# Side-chain requirements of an antibody Fv against ThiS

The site on ThiS, a thiamine biosynthesis protein from Nitrospirota, posed a mixed chemical problem. Aliphatic side chains and exposed backbone lay beside closely spaced acidic and basic groups, so an antibody Fv had to cover nonpolar surface while satisfying neighboring polar atoms. Structures and binding changes alike were a model's predictions for each variant, not measurements.

Target sequence: MQIKLYHPTREISFKGPKPVSSILLKLGLPREAHLVICEDVLVTEDTMIADDAVIEIRPVISGGRE

Starting Fv: VH: QVQLVQSGSELKKPGASVKVSCKASEYNFTKMLINWVKQAPGQGFEWMGWIIGYNGKPTYAQGFTGRFVFSLDTSVSTAYLQISSLKAEDTATYYCANILQLLHNYWGQGTTVTVSS VL: DVVMTQTPPSLPVNPGEPASISCRSSQSVDFGDWESRLHWYLQKPGQSPQLLIYKASNRFSGVPDRFSGSGSGTDFTLKISWVEAEDVGVYFCSQDKHLPLTFGGGTKLEIK

A model of the two together, with the target as the first chain:
């Protein structure tokens, strides 16, 4: 799988299939501080990502209230 | 056919509050990244931030961290923008949109909020 | 913040003539060497924006072949090979490489 990570800009290759939670853990990225887009839709941490997929990971910058 | 339908336009006095709704139809709301965008009269667009459809976690642009609150109700597939302590400079048309989802790039019809004394 | 500068701000064109709109960003909006995170929207009078071109050069579904986009880095162009009456409105570039997301000031296309 190909991972487009924003802020900073990085391209990372991983072997799949893997759930989003495992991808974020391996990248050292807090799941609550990031969103993941796969095939143009938001996916949750339990979503399985195929080996041939391209995903985008963006930080969720908290600037507001809970 | 997917639609984002916003609540009707509002006329408000300074100091009041407004709550704009954005209802998604015929699409899985939990897969949406709902952005809010401001367009002041005769001006371009200013990105206000987004809210994640599946967990309701907002991100605000720096100029929108105070009086602006994003929320959602997944049971009715609706996102909300609340603006408190309205000022004249809040007069604008507000849009909800799936900006980052380029193949699901849907925009609401806009809600015009007019703040006048 | 990434500033998006559009030229011209107003573009009067006769029907059947070509049109060209420039968008420049204050920082590169490229994601590596793979793609440009630069998009074009059209806002027709009284309507919400509609995506026209995404990632610099890809036409959105249903967009006529007379629209084309080009460029990379900080310098981008939208071209209309012949203008039709239905093309009137305000054209905006936008970038989603950097937060906050930012838009150009717009180019108002009018029929002479």
């Amino acid at each position: 799988m190909q991972i487009k990570l924003y802020h900073p800009t990085r391209e990372i290759s991983f072997k799949g299939p893997k759930p989003v939670s495992s991808i974020l853990l391996k990248l050292g990225l807090p799941r609550e501080a990031h969103l993941v887009i796969c095939e143009d839709v938001l996916v949750t941490e339990d979503t399985m990502i195929a080996d041939d997929a391209v995903i985008e990971i963006r930080p969720v910058i908290s600037g507001g209230r809970e | 056919q997917v639609q984002l339908v916003q609540s009707g336009s509002e006329l408000k006095k300074p100091g009041a509050s407004v709550k704009v709704s954005c209802k998604a139809s015929e699409y899985n709301f939990t897969k949406m990244l709902i952005n809010w965008v401001k367009q002041a009269p005769g001006q371009g667009f200013e990105w206000m931030g987004w809210i994640i459809g599946y967990n309701g976690k907002p991100t605000y642009a720096q100029g929108f961290t105070g009086r602006f609150v994003f929320s959602l109700d997944t049971s009715v597939s609706t996102a909300y923008l609340q603006i408190s302590s309205l000022k004249a400079e809040d007069t604008a048309t507000y849009y909800c949109a799936n900006i980052l989802q380029l193949l699901h790039n849907y925009w609401g019809q806009g809600t015009t909020v007019t703040v006048s004394s | 913040d990434v500033v998006m500068t559009q030229t011209p701000p107003s573009l009067p064109v006769n029907p059947g003539e070509p049109a060209s709109i420039s968008c420049r960003s204050s920082q590169s909006v490229d994601f590596g060497d793979w793609e440009s995170r630069l998009h074009w929207y059209l806002q027709k009078p009284g309507q919400s924006p509609q995506l026209l071109i995404y990632k610099a050069s890809n036409r959105f579904s249903g967009v006529p072949d007379r629209f084309s986009g080009s460029g990379s880095g900080t310098d981008f162009t939208l071209k209309i090979s012949w203008v039709e009456a239905e093309d009137v409105g305000v054209y905006f570039c936008s970038q989603d490489k950097h937060l906050p997301l930012t838009f150009g000031g717009g180019t108002k296309l009018e029929i002479k």

Numbering ran sequentially along each chain. Each round applied replacements to the working design, the best so far, and was compared with it.

Initially, heavy L33, W50, I52 and Y54 covered the target's L35/L42 patch, while heavy residues 101–104 surrounded target D40. The light chain faced target residues 4–11, with light R37 and D96 forming salt bridges to target E56 and R58, respectively.

## Round 1

Predicted binding after heavy K57F/L100E/Q101G and light W34Y was weaker. Heavy F57 could not reproduce lysine's hydrogen bond to the target's E32 backbone, and heavy E100 and G101 gave up contacts with target R58 and D40. Light Y34 still bonded to and packed against target E11, suggesting that the cost lay in the heavy chain.

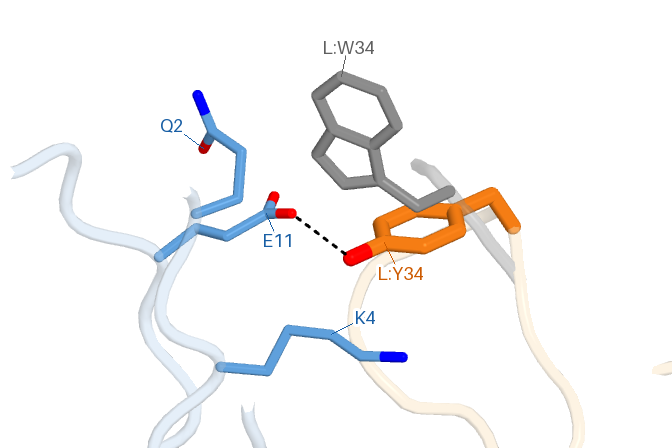
Light W34Y near target Q2, K4 and E11, with the old side chain gray, the new one orange and target residues blue. Dashes in these pictures mark polar contacts in a single prediction; the text follows the consensus of the predictions, so the two can differ.

## Round 2

Light G32L/K97L outperformed the working design in the prediction. Where glycine had only grazed target E11, light L32 packed along target T9, R10 and E11. Light position 97 shifted from target T9 to the Y6 ring. Added nonpolar contact plausibly explained the gain, and both leucines were carried forward.

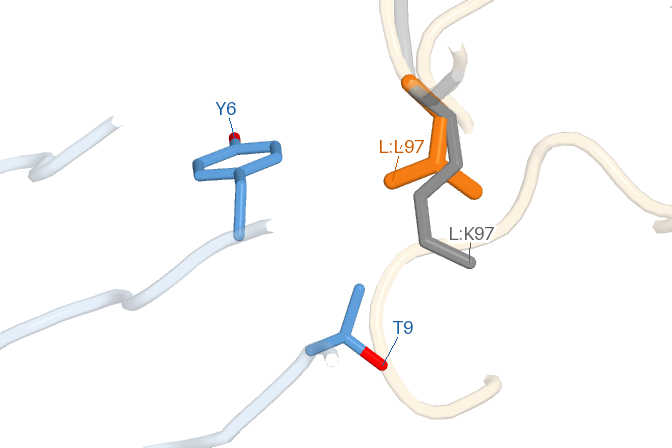
Light K97L beside target Y6 and T9.

## Round 3

Following heavy L33R/Y54W and light R37K/L97I, the complex showed severely impaired predicted binding. No reliable pose emerged, so the new contacts were unknown. Placing a charge at heavy 33, where leucine had rested against target L35, was one possible cause.

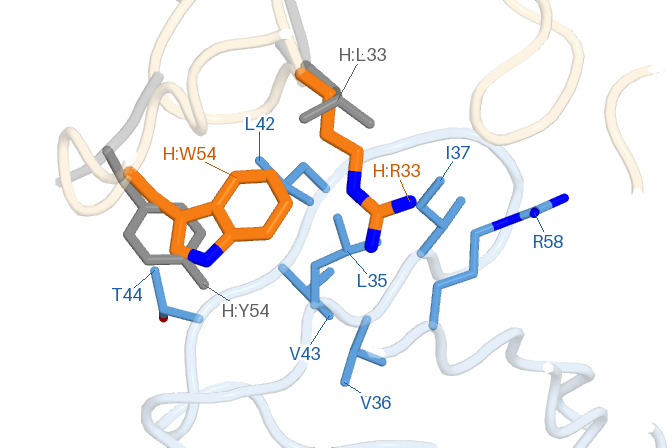
Heavy Y54W/L33R, overlaid on the earlier pose, near target L35, I37, L42 and T44.

## Round 4

Heavy K31L/H104F with light L32N/L97I sharply reduced modelled binding. Heavy L31 lost the packing on target V41 and the backbone bond to target L42, and heavy F104 exchanged hydrogen bonds with target D40 for packing alone. Light N32 bonded to target E11 but abandoned leucine's broad contact. Light I97 still reached target Y6 and added T9, making it a less likely cause.

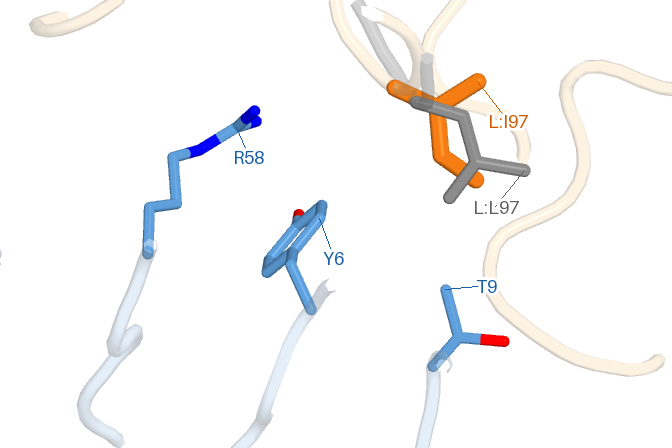
Light L97I with target Y6, T9 and R58.

## Round 5

The light R37Y/L99M variant was predicted to perform worse than the working design. Light Y37 hydrogen-bonded to target K4 and Y6, and light M99 packed against target H7. However, the salt bridges from light 37 to target E56 and from light D96 to target R58 disappeared. These pairs apparently mattered more than relieving arginine's proximity to the target's positive K4 and R58.

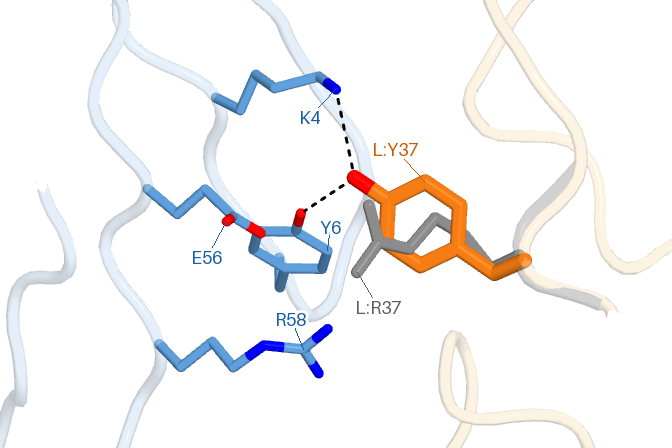
Light R37Y among target K4, Y6, E56 and R58.

## Round 6

With light L32Y/D96Y, computed binding was likely far looser. The model could not place the Fv with confidence. Tyrosine at light 96 removed the negative partner of target R58, and either ring may have been too bulky.

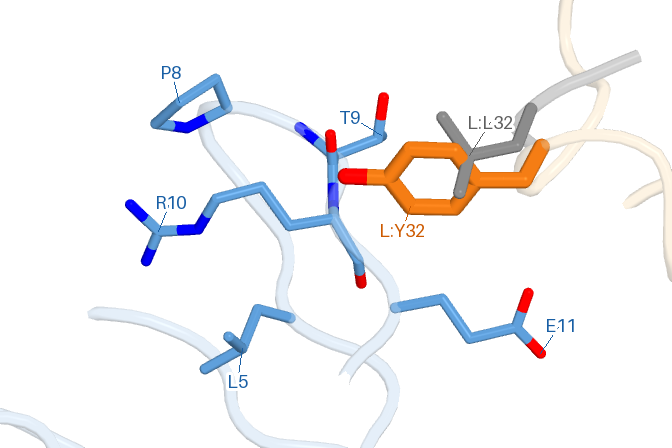
Light L32Y, superimposed on the earlier pose, beside target P8, T9, R10 and E11.

## Round 7

Predicted binding after heavy K31R/L33I/T59I and light D96A was much weaker. Heavy R31 stayed against target V41 and L42, heavy I33 extended its packing to target I37 and L42, and heavy I59 settled against target V60 and I61. Light A96 kept its backbone bond to target R58 but lacked the salt bridge, a loss that the extra packing may have failed to offset.

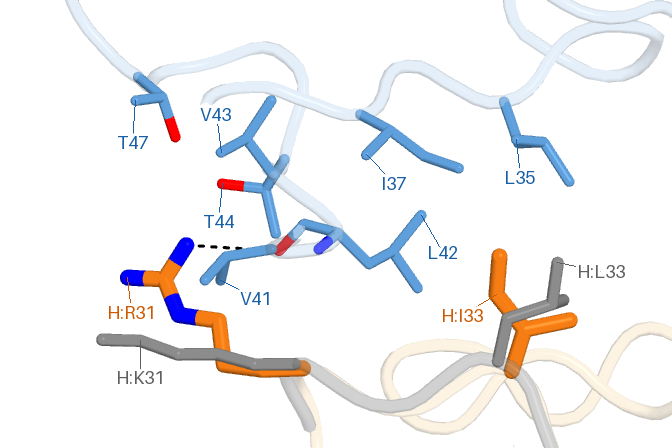
Heavy K31R/L33I near target L35, I37, V41 and L42.

## Round 8

Heavy H104L with light L97G underperformed the working design in the prediction. Heavy L104 lost histidine's bonds to target D40 and found no lasting substitute. Light G97, lacking a side chain, only brushed target Y6. Either loss could have contributed.

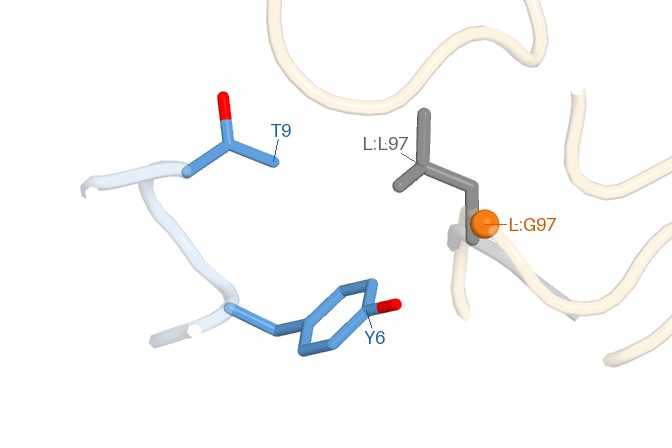
Light L97G beside target Y6 and T9.

## Round 9

Following heavy Y27V/Q101H/L102F and light L99Y, the complex showed improved predicted binding. Heavy H101 and F102 preserved hydrogen bonds to target D40, while the packing at heavy 101 moved to target V41. Light Y99 rested against target H7, which leucine had scarcely reached; heavy V27 made no persistent contact.

Heavy L33 and I52 also gained nonpolar contacts, so better overall seating was a plausible explanation. Heavy H104 lost its bonds to target D40, indicating that they were dispensable here. All four replacements entered the working design.

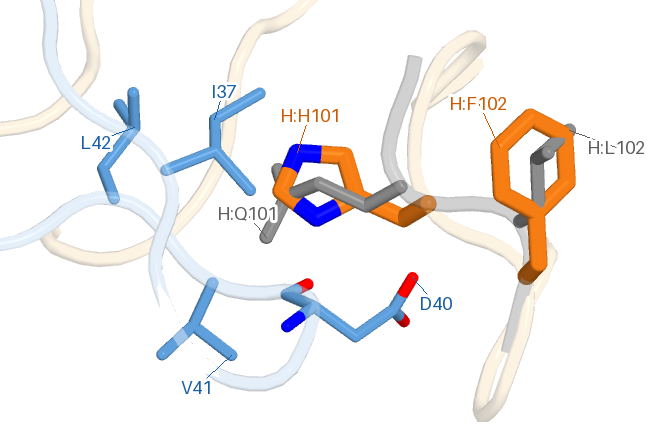
Heavy Q101H/L102F near target I37, D40, V41 and L42.

## Round 10

Heavy H101Q/F102P with light D33T/Y99L greatly reduced modelled binding. Heavy P102, having no backbone NH, lost the bond to target D40. Heavy Q101 packed on target D40 instead of V41, light L99 withdrew from target H7, and light 33 remained out of contact. The return of heavy H104's hydrogen bonds did not rescue the variant.

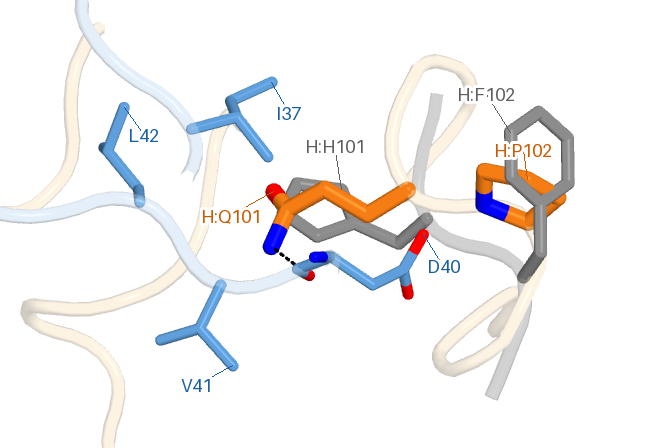
Heavy H101Q/F102P with target I37, D40, V41 and L42.

## Round 11

The variant with heavy L33K/I52V and light F31N/Y99T was predicted to perform far worse than the working design. Its binding mode was unresolved. The replacements put a charge at the target's L35/L42 patch, shortened a neighboring contact residue and removed rings that had covered target K4, Y6, T9 and H7. Their separate effects were unknown.

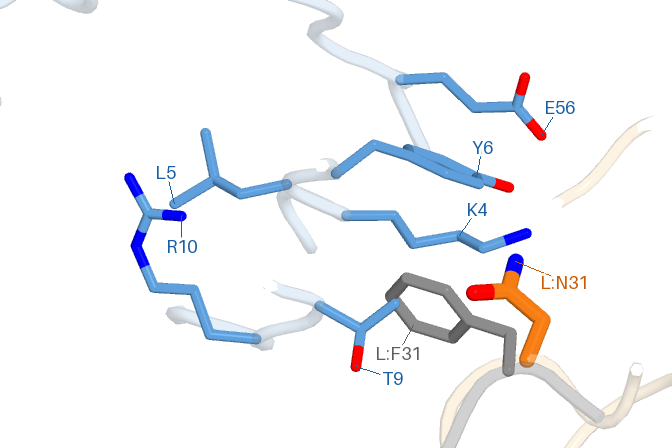
Light F31N, laid onto the earlier pose, near target K4, Y6, T9 and R10.

## Round 12

With heavy T30I/H101A and light L97Y/Y99G, computed binding was likely much looser. Light Y97 added hydrogen bonds to target H7 and T9, and light G99 traded packing on target H7 for a backbone bond to target S62. Heavy A101 lost the bond to target D40 and the contact with V41, while heavy I30 stayed clear of the target. Heavy Y60 also left target G63 and G64, suggesting that local gains came with poorer seating elsewhere.

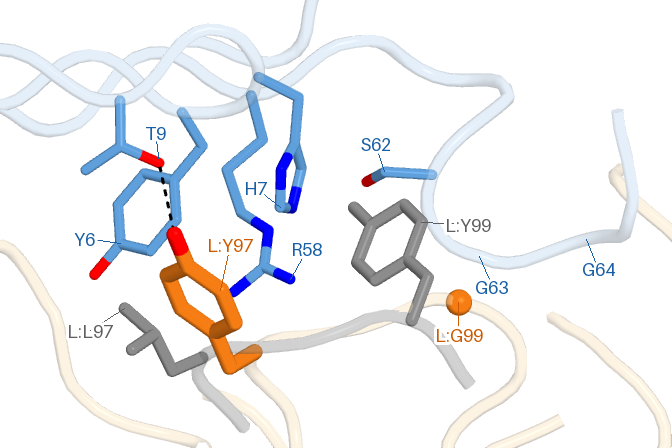
Light L97Y/Y99G near target Y6, H7, T9 and S62.

## Round 13

Predicted binding after heavy L33F/P58G/L103I and light L97Y was far weaker. Heavy F33 shifted from target L35 to I37, heavy G58 lost target G63, and heavy I103 released target D40. Heavy K31's backbone bond to target L42 also broke. Light Y97 again bonded to target H7 and T9, apparently too little to compensate.

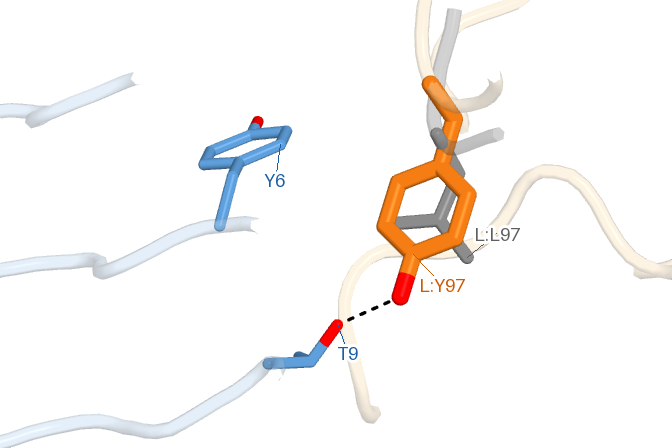
Light L97Y beside target Y6 and T9.

## Round 14

Heavy Y54G/L100I underperformed the working design in the prediction. Heavy G54 uncovered target L42 and T44, and heavy I100 only skimmed target I37 and R58, where leucine had packed. Since isoleucine is similarly nonpolar, side-chain shape may have mattered there, although the missing tyrosine could also explain the decline.

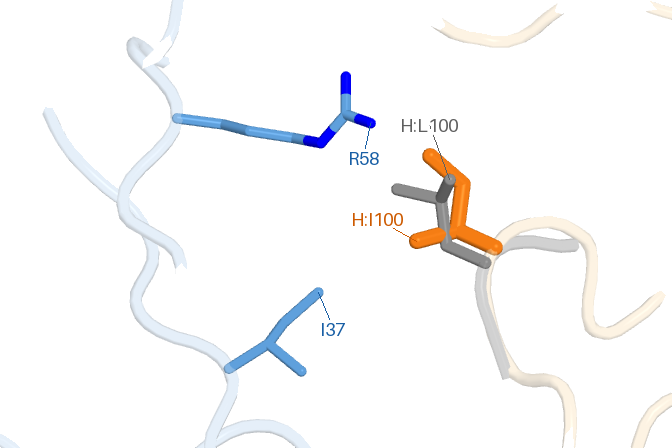
Heavy L100I near target I37 and R58.

## Round 15

Following heavy L100G/L103V, the complex showed strongly impaired predicted binding. Heavy G100 vacated target I37 and R58, and heavy V103 retained its backbone bond to target D40 without packing on it. Heavy H101 moved toward the vacated residues and lost its own bond to target D40, suggesting that the leucines had helped position the loop.

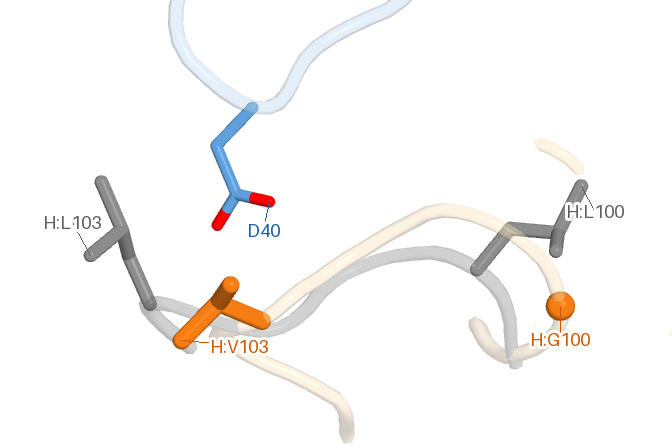
Heavy L103V/L100G at target D40, with the old binder laid onto the new pose.

## What the site asked of a binder

The best design came from round 9 and combined heavy Y27V/Q101H/L102F with light G32L/K97L/L99Y. It had a confidently modelled interface and far better predicted binding than the start.

Final Fv: VH: QVQLVQSGSELKKPGASVKVSCKASEVNFTKMLINWVKQAPGQGFEWMGWIIGYNGKPTYAQGFTGRFVFSLDTSVSTAYLQISSLKAEDTATYYCANILHFLHNYWGQGTTVTVSS VL: DVVMTQTPPSLPVNPGEPASISCRSSQSVDFLDWESRLHWYLQKPGQSPQLLIYKASNRFSGVPDRFSGSGSGTDFTLKISWVEAEDVGVYFCSQDLHYPLTFGGGTKLEIK

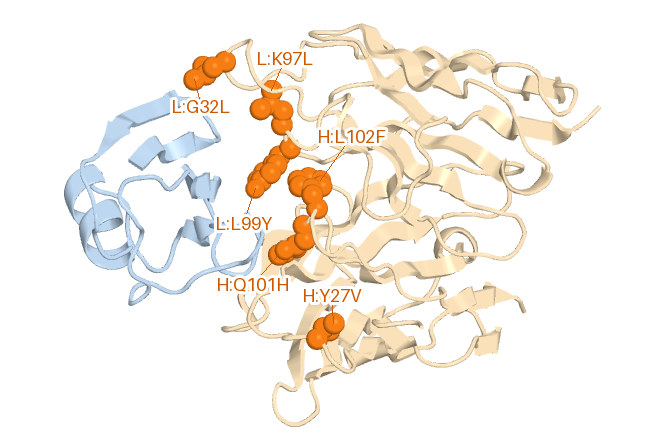
The final complex, with the target pale blue, the binder pale orange and side chains differing from the start as orange spheres.

Because replacements always came in groups, preferences at single positions remained inferences. On the heavy chain, the predictions favored nonpolar cover for target L35 and L42, supplied by heavy L33, W50, I52 and Y54, with heavy K31 bonding to the target's L42 backbone. Around target D40, they favored heavy H101, available backbone NH groups at heavy 102 and 103, and leucines at heavy 100 and 103.

On the light chain, they favored F31, L32, L97 and Y99 as aromatic and aliphatic cover for target residues 4–11. They also favored complementary charges: light R37 for target E56 and light D96 for target R58, alongside the unvaried pairing of light E35 with target K4.

The predictions argued against charge at heavy 33, proline at heavy 102, shrinking side chains that packed on the target, and giving up salt bridges for extra hydrogen bonds or packing.